Q: The target is a sporulation protein from Macrococcus. What is the site like?

A: It is mostly strands with adjoining loops, mixing acidic, aromatic and aliphatic side chains. All structures and binding outcomes here are computed predictions, not measurements.

Q: The target sequence is: MFKNLLSSIGFDDVAVDTRINQQTYHPDDTIEGLIELKGNVNHIEYIEVQLIERTENQDDTSDFSTFDTVLNKVHLTPETGQDIHFQLDEKRDIQSIDNQFFIMTHVSISNSIDAYDEDEIFFSQS

The starting nanobody, numbered sequentially rather than by an antibody scheme, is: QVQLVESGGGLVQPGGSLRLSCAASGFPLGKFVMNWVRQPPGKGLEWVSGISQDGSEKTYADSVEGRFTIIRDNDKKMVYLQMTSLKTEDTAVYYCARERPWRGKKKLGPLIVEGQGTQVTVSS

The predicted pose of the binder on its target:
């Protein structure tokens, strides 16, 4: 059962909604999901789905709030009229299972601002 | 295939110099503010330097200002970090990172660390 999350809004009326098969995984699990695209998909250059480990920036002198380390990713091309299936394999080097983790969908849009969709997930040994 | 490949690291003595390179492919480099981030041994990531899309604005962490210079060449899809007067505390794995757009009202969005990095070791 894929979890349904709210999509982020991109310019040029492209909407992305990424649904993942679980919210909590073992560190060695394959992560699967579907991407639904709506709007003017002809302007999409590529789609990338990233597994992210997010750490807070503790440096008060920096304007950046977090660092996103890409643990794994897949490159996808858009197809009209179809949900796009993706799979992130188990190859990942998690620093700490207690950090925050996300599935980040990045939609690259030509001559426009890119669209992003972010889904929090968790890792557990049990 | 978005790819960022860091290179140019090595072993140098204190006071030495190195030039790091970041080769970008699979995305329009000029669309992004680019940054260097480092991870010292046993520590978390820390921001080093940033450069605007056209290269007109450059920023540096206090610990490296005056010693490091960030440079970009969008035509060649390259970002560089020229390091001089290196110190032992500069020892780290160095990554180039794209700045992700963020719609929040406080700090800038997250920096995306996605390359393998290049090791810089400053030791006598």
């Amino acid at each position: 059962m894929f979890k349904n999350l709210l999509s982020s809004i991109g310019f040029d009326d492209v909407a992305v909604d990424t649904r993942i098969n679980q919210q909590t995984y073992h560190p060695d699990d394959t992560i699967e999901g579907l991407i639904e695209l709506k709007g003017n998909v002809n302007h999409i250059e590529y789609i990338e789905v990233q597994l992210i480990e997010r750490t807070e920036n503790q440096d008060d002198t920096s304007d950046f709030s977090t660092f996103d380390t890409v643990l794994n990713k897949v490159h996808l091309t858009p197809e009209t009229g179809q949900d796009i299936h993706f799979q992130l394999d188990e190859k990942r080097d998690i620093q700490s299972i207690d950090n925050q983790f996300f599935i980040m969908t990045h939609v690259s849009i030509s001559n426009s601002i890119d669209a992003y969709d972010e889904d929090e997930i968790f890792f557990s040994q049990s | 295939q978005v790819q960022l490949v860091e290179s140019g690291g090595g072993l140098v003595q204190p006071g030495g110099s190195l030039r790091l390179s970041c080769a970008a492919s699979g995305f329009p480099l000029g669309k992004f503010v680019m940054n260097w981030v480092r991870q010292p041994p046993g520590k978390g990531l820390e921001w080093v330097s940033g450069i605007s899309q056209d290269g007109s604005e450059k920023t540096y962490a206090d610990s490296v200002e005056g010693r490091f210079t960030i440079i970009r060449d969008n035509d060649k899809k390259m970002v560089y970090l020229q390091m001089t007067s290196l110190k032992t505390e500069d020892t780290a794995v160095y990554y180039c990172a794209r700045e992700r757009p963020w719609r929040g009202k406080k700090k800038l969005g997250p920096l995306i660390v996605e390359g393998q990095g290049t090791q810089v070791t400053v030791s006598s």

What happens with F to N at position 27 and R to S at position 100?

A: The variant ranks far worse and has no reliable pose. Binder F27 only grazes target Y46, but R100 forms a salt bridge with target D68 and rests against M104 and Y116. Losing that long, charged side chain is the likelier cause.

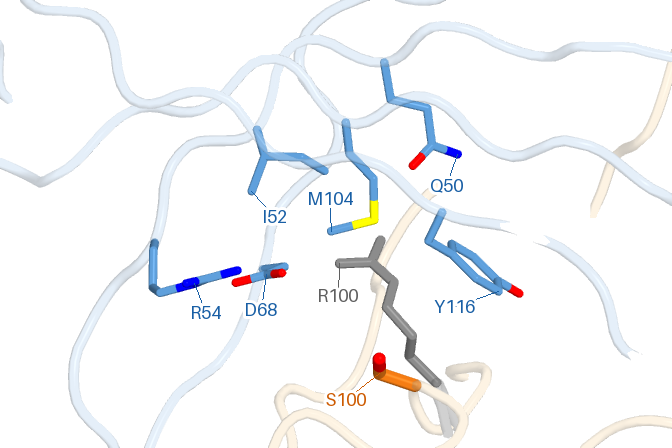
R to S at position 100, with the old side chain gray, the new one orange, and target residues including D68, M104 and Y116 blue. Each close-up shows one of several predicted models, with close polar atoms joined by dashes; a bond that most other predictions lack is treated as absent in the text.

Q: What about R to E at position 100 with P to I at position 101?

A: It is far less likely to bind, by the model, and its placement is uncertain. Glutamate could repel target D68, while isoleucine replaces a proline that lies against target Y116.

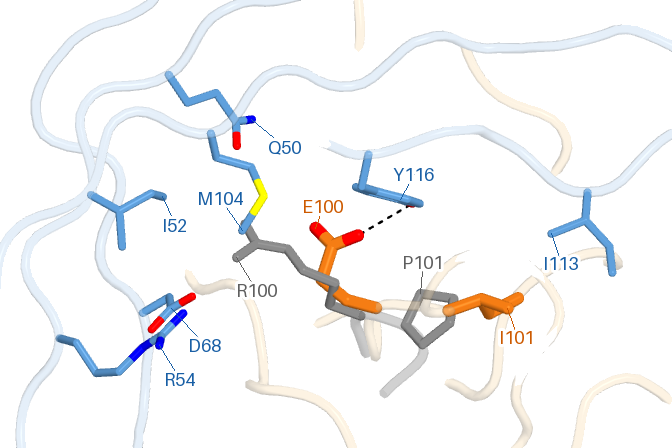
R to E at position 100 and P to I at position 101, near target D68 and Y116.

Q: And E to D at position 99, R to K at position 100 and V to I at position 113?

A: This ranks worse, without a dependable pose. The charges are preserved, so reach or shape may matter where binder E99 meets target F64 and binder R100 and V113 meet target D68.

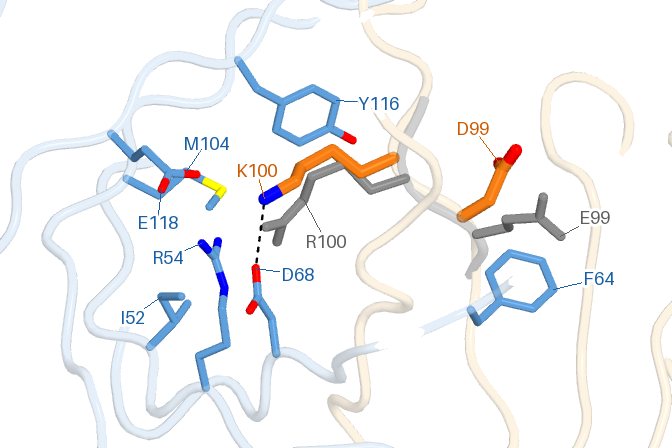
R to K at position 100 and E to D at position 99, near target F64 and D68.

Q: How do K to L at position 31, R to W at position 100 and L to H at position 108 fare?

A: They rank far worse. No clear pose emerges, but the edits remove the positive charges that pair with target D114 and D68, a plausible cost.

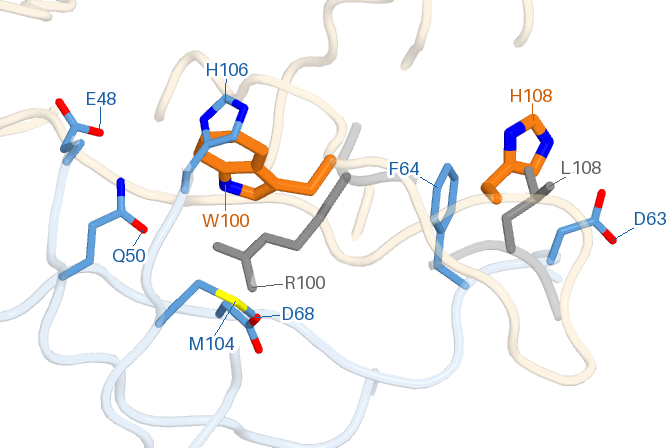
R to W at position 100 and L to H at position 108, near target F64, D68 and M104.

Q: What of K to Y at position 107, L to V at position 108 and I to F at position 112?

A: The modelled interface deteriorates sharply, leaving the pose unresolved. Valine may not reach target D63 and F64 as leucine does, and phenylalanine may fit poorly where isoleucine skims target Q50, D68 and V70.

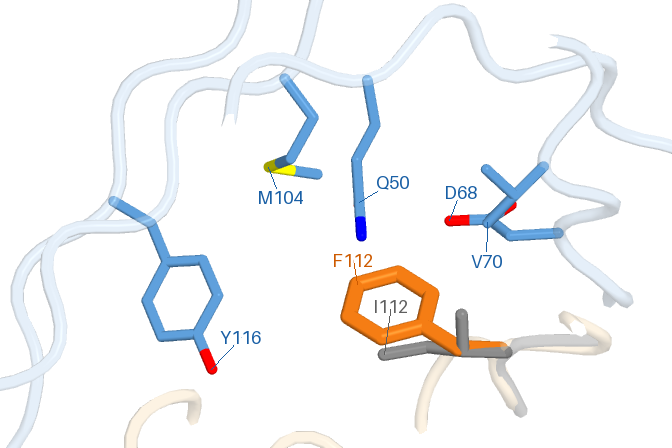
I to F at position 112, near target Q50, D68 and V70.

Q: And P to V at position 101 with I to Y at position 112?

A: The variant ranks worse and cannot be placed with confidence. Either the aromatic ring at 112 or the loss of proline against target Y116 could be responsible.

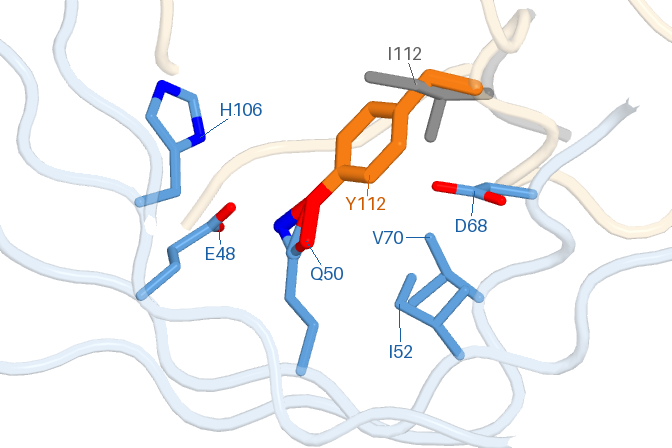
I to Y at position 112, near target Q50, D68 and V70.

Q: What follows from P to W at position 101, R to P at position 103 and L to Y at position 111?

A: Binding is far less likely, by the model. Binder L111 nestles against target F64 and F67 while its backbone bonds to D68. Tyrosine might disturb that fit, though there is no trustworthy pose to check and the other edits may contribute.

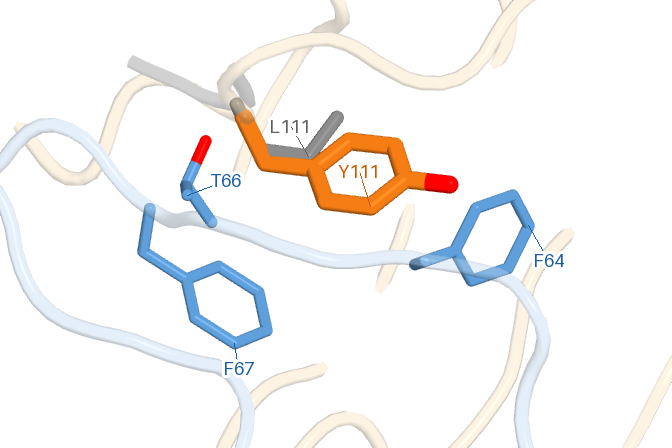
L to Y at position 111, near target F64, T66 and F67.

Q: How about K to Y at position 31, F to S at position 32 and G to Y at position 109?

A: It ranks worse, with an uncertain pose. Binder F32 and G109 make only light contact, whereas K31 pairs with target D114 and hydrogen-bonds to the backbone of target I109 and S112. Tyrosine probably cannot reproduce that network.

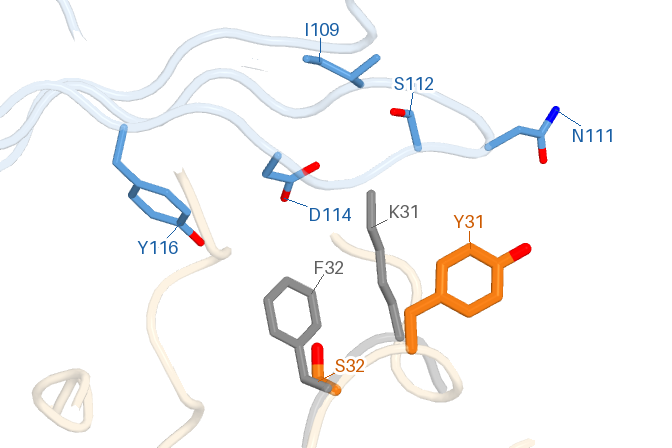
K to Y at position 31 and F to S at position 32, laid onto the working design's pose near target I109, S112 and D114.

Q: And R to E at position 100 with K to S at position 107?

A: This ranks far worse and finds no settled pose. Binder K107 has no steady contact, so suspicion falls on the charge reversal beside target D68.

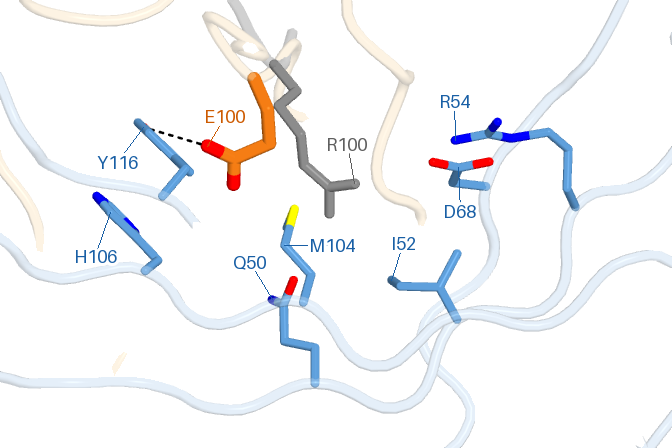
R to E at position 100, near target R54, D68 and Y116.

Q: What about K to L at position 31, K to S at position 107 and L to W at position 111?

A: The modelled interface deteriorates greatly, and the new contacts cannot be read. Leucine cannot form a salt bridge with target D114, and tryptophan may be too bulky beside target F64 and F67.

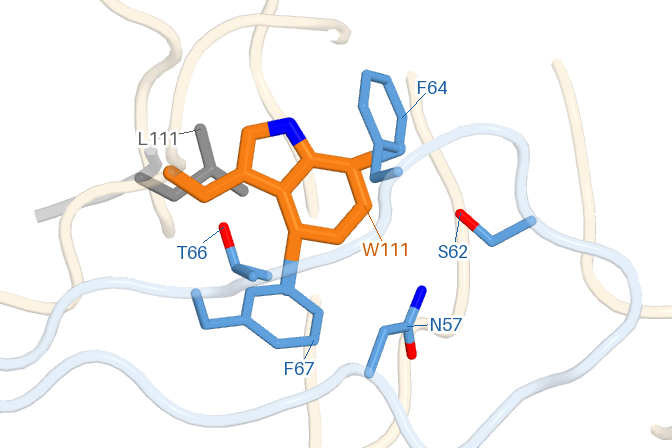
L to W at position 111, near target F64, T66 and F67.

Q: And R to S at position 98 with L to K at position 108?

A: This ranks better and replaces the start as the working design. Binder K108 keeps the packing against target D63 and F64 and adds a backbone hydrogen bond with D63, while binder I112 settles against target D68. Lysine may suit this acidic loop. The gain comes even though serine gives up the salt bridge to target E48.

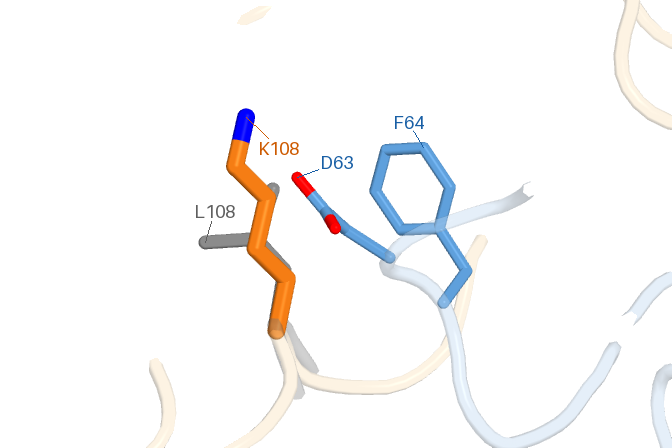
L to K at position 108, near target D63 and F64.

Q: From there, what do S to R at position 98, P to I at position 110 and I to E at position 112 do?

A: The modelled interface improves greatly, making this the working design. Binder R98 recovers its salt bridge to target E48, I110 lies against target T66 and D68 as proline does, and E112 makes only glancing contact where isoleucine packs against D68.

The pose also shifts. The backbone of binder G115 gains a hydrogen bond to target R92, binder W47 and E99 leave target F64, and binder R100 loses a salt bridge to target E118. These contacts do not fully explain the gain, and no single edit can take the credit.

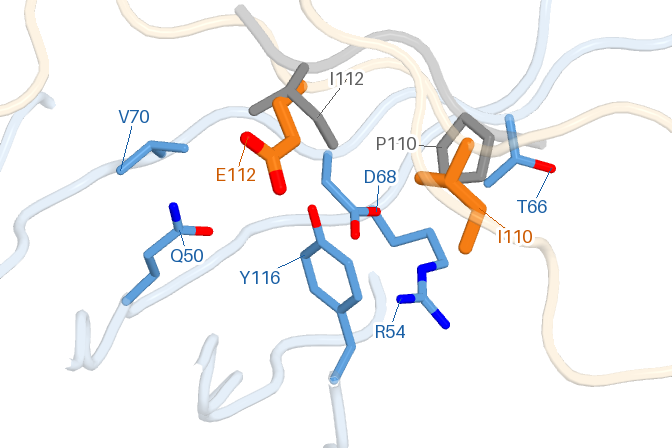
P to I at position 110 and I to E at position 112, near target Q50, T66 and D68.

Q: How do K to R at position 31, F to W at position 32 and I to M at position 110 compare?

A: They rank worse. Arginine keeps the charge but loses lysine's bonds, merely brushing target S112. Tryptophan meets target H106 as phenylalanine does. Methionine trades target T66 and D68 for F64, and binder L111 loses its backbone bond to T66.

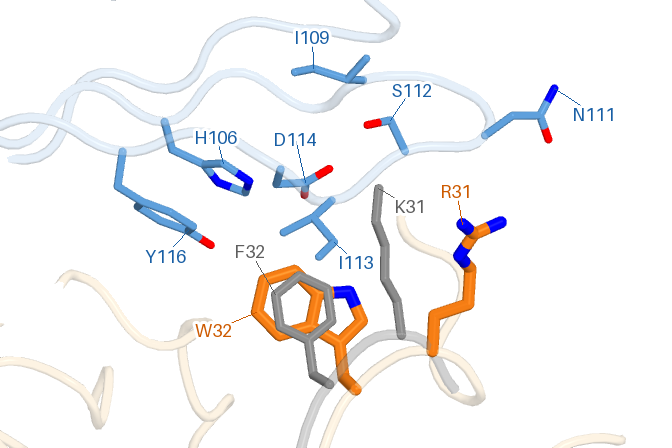
K to R at position 31 and F to W at position 32, near target H106, S112 and D114.

Q: What about R to Y at position 98 with L to R at position 111?

A: The variant is far less likely to bind, by the model, and lacks a credible pose. It removes the charge facing target E48 and puts one where leucine covers target F67, both plausibly harmful.

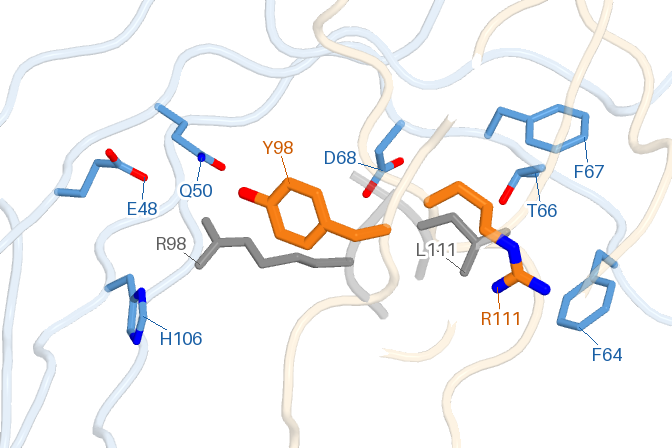
L to R at position 111 and R to Y at position 98, near target E48 and F67.

Q: And K to Y at position 31 with K to I at position 108?

A: It ranks far worse, with its placement in doubt. These lysines sit against target D114 and D63 respectively, so lost charge complementarity is a reasonable inference.

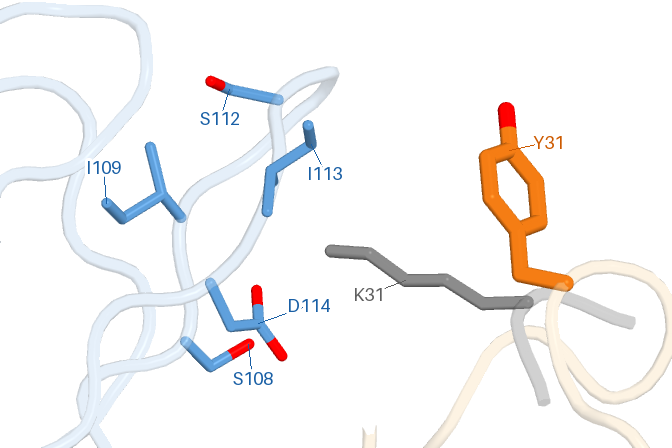
K to Y at position 31, near target I109, S112 and D114.

Q: What comes of Q to P at position 53, R to G at position 103 and E to K at position 112?

A: The modelled interface deteriorates sharply. Binder positions 53 and 103 have no steady contact before or after, while K112 gains a hydrogen bond to target Q50 and packing against V70. But the pose shifts: binder V2 loses its packing against target Y46 and E48, and binder K31 its bond to target I109. Those losses may outweigh the local gains.

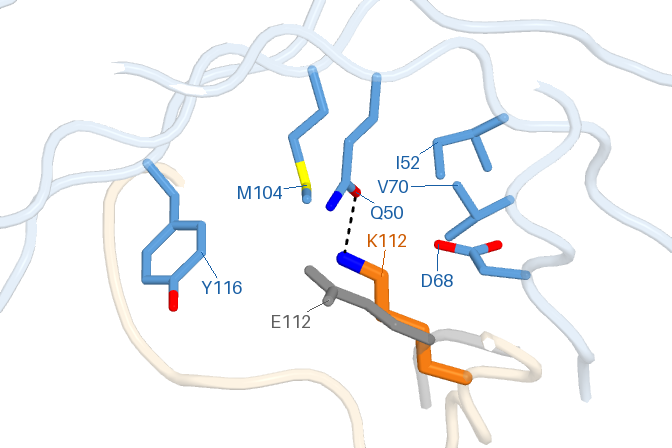
E to K at position 112, near target Q50, D68 and V70.

Q: How about R to V at position 100 with I to Q at position 110?

A: This ranks far worse. Valine still touches target Y116 but loses M104 and the D68 salt bridge. Glutamine replaces packing against target T66 and D68 with hydrogen bonds, and binder L111 loses its backbone bond to T66. New packing against target F64 apparently does not compensate.

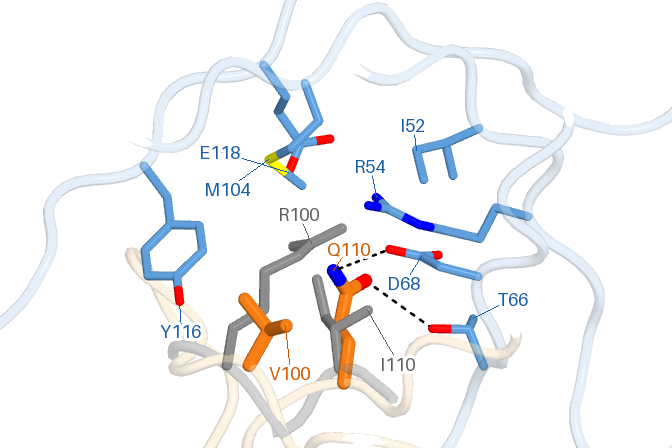
R to V at position 100 and I to Q at position 110, near target T66, D68 and Y116.

Q: And K to A at position 31 with I to T at position 110?

A: Binding is less likely, by the model. Threonine hydrogen-bonds to target T66 and still rests against D68, but alanine keeps none of lysine's contacts, which is probably the larger cost.

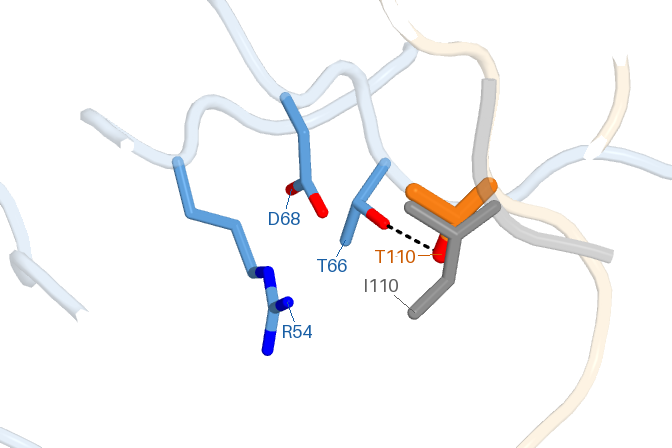
I to T at position 110, near target R54, T66 and D68.

Q: Which design ranks best overall?

A: The working design carrying L to K at position 108, P to I at position 110 and I to E at position 112. It ranks far better than the start, with a confidently predicted interface. Its sequence is: QVQLVESGGGLVQPGGSLRLSCAASGFPLGKFVMNWVRQPPGKGLEWVSGISQDGSEKTYADSVEGRFTIIRDNDKKMVYLQMTSLKTEDTAVYYCARERPWRGKKKKGILEVEGQGTQVTVSS

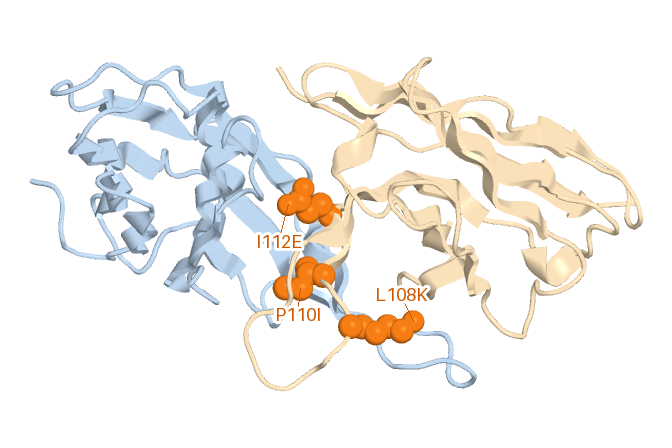
The whole final complex, with the target pale blue, the binder pale orange and side chains that differ from the start as orange spheres.

Q: What does this target want from a binder?

A: The predictions favor positive side chains facing its acids: binder K31 at target D114, R98 at E48, R100 at D68 and K108 near D63. Shape seems to matter too, since variants exchanging lysine and arginine at 31 or 100 rank worse.

They also favor backbone pairing of binder L111 and V113 along target T66, D68 and V70, with aliphatic side chains at 110 and 111. Binder V37, L45 and L111 cover target F67, while binder V2 and E114 engage target Y46 and K73 respectively.

Because the edits come in groups, the cautions are inferences: avoid shortening or reversing the charge of binder R100, replacing K31, putting bulk or charge at 111, or placing an aromatic or lysine at 112. Extra contact with target F64 does not appear worth disturbing these positions.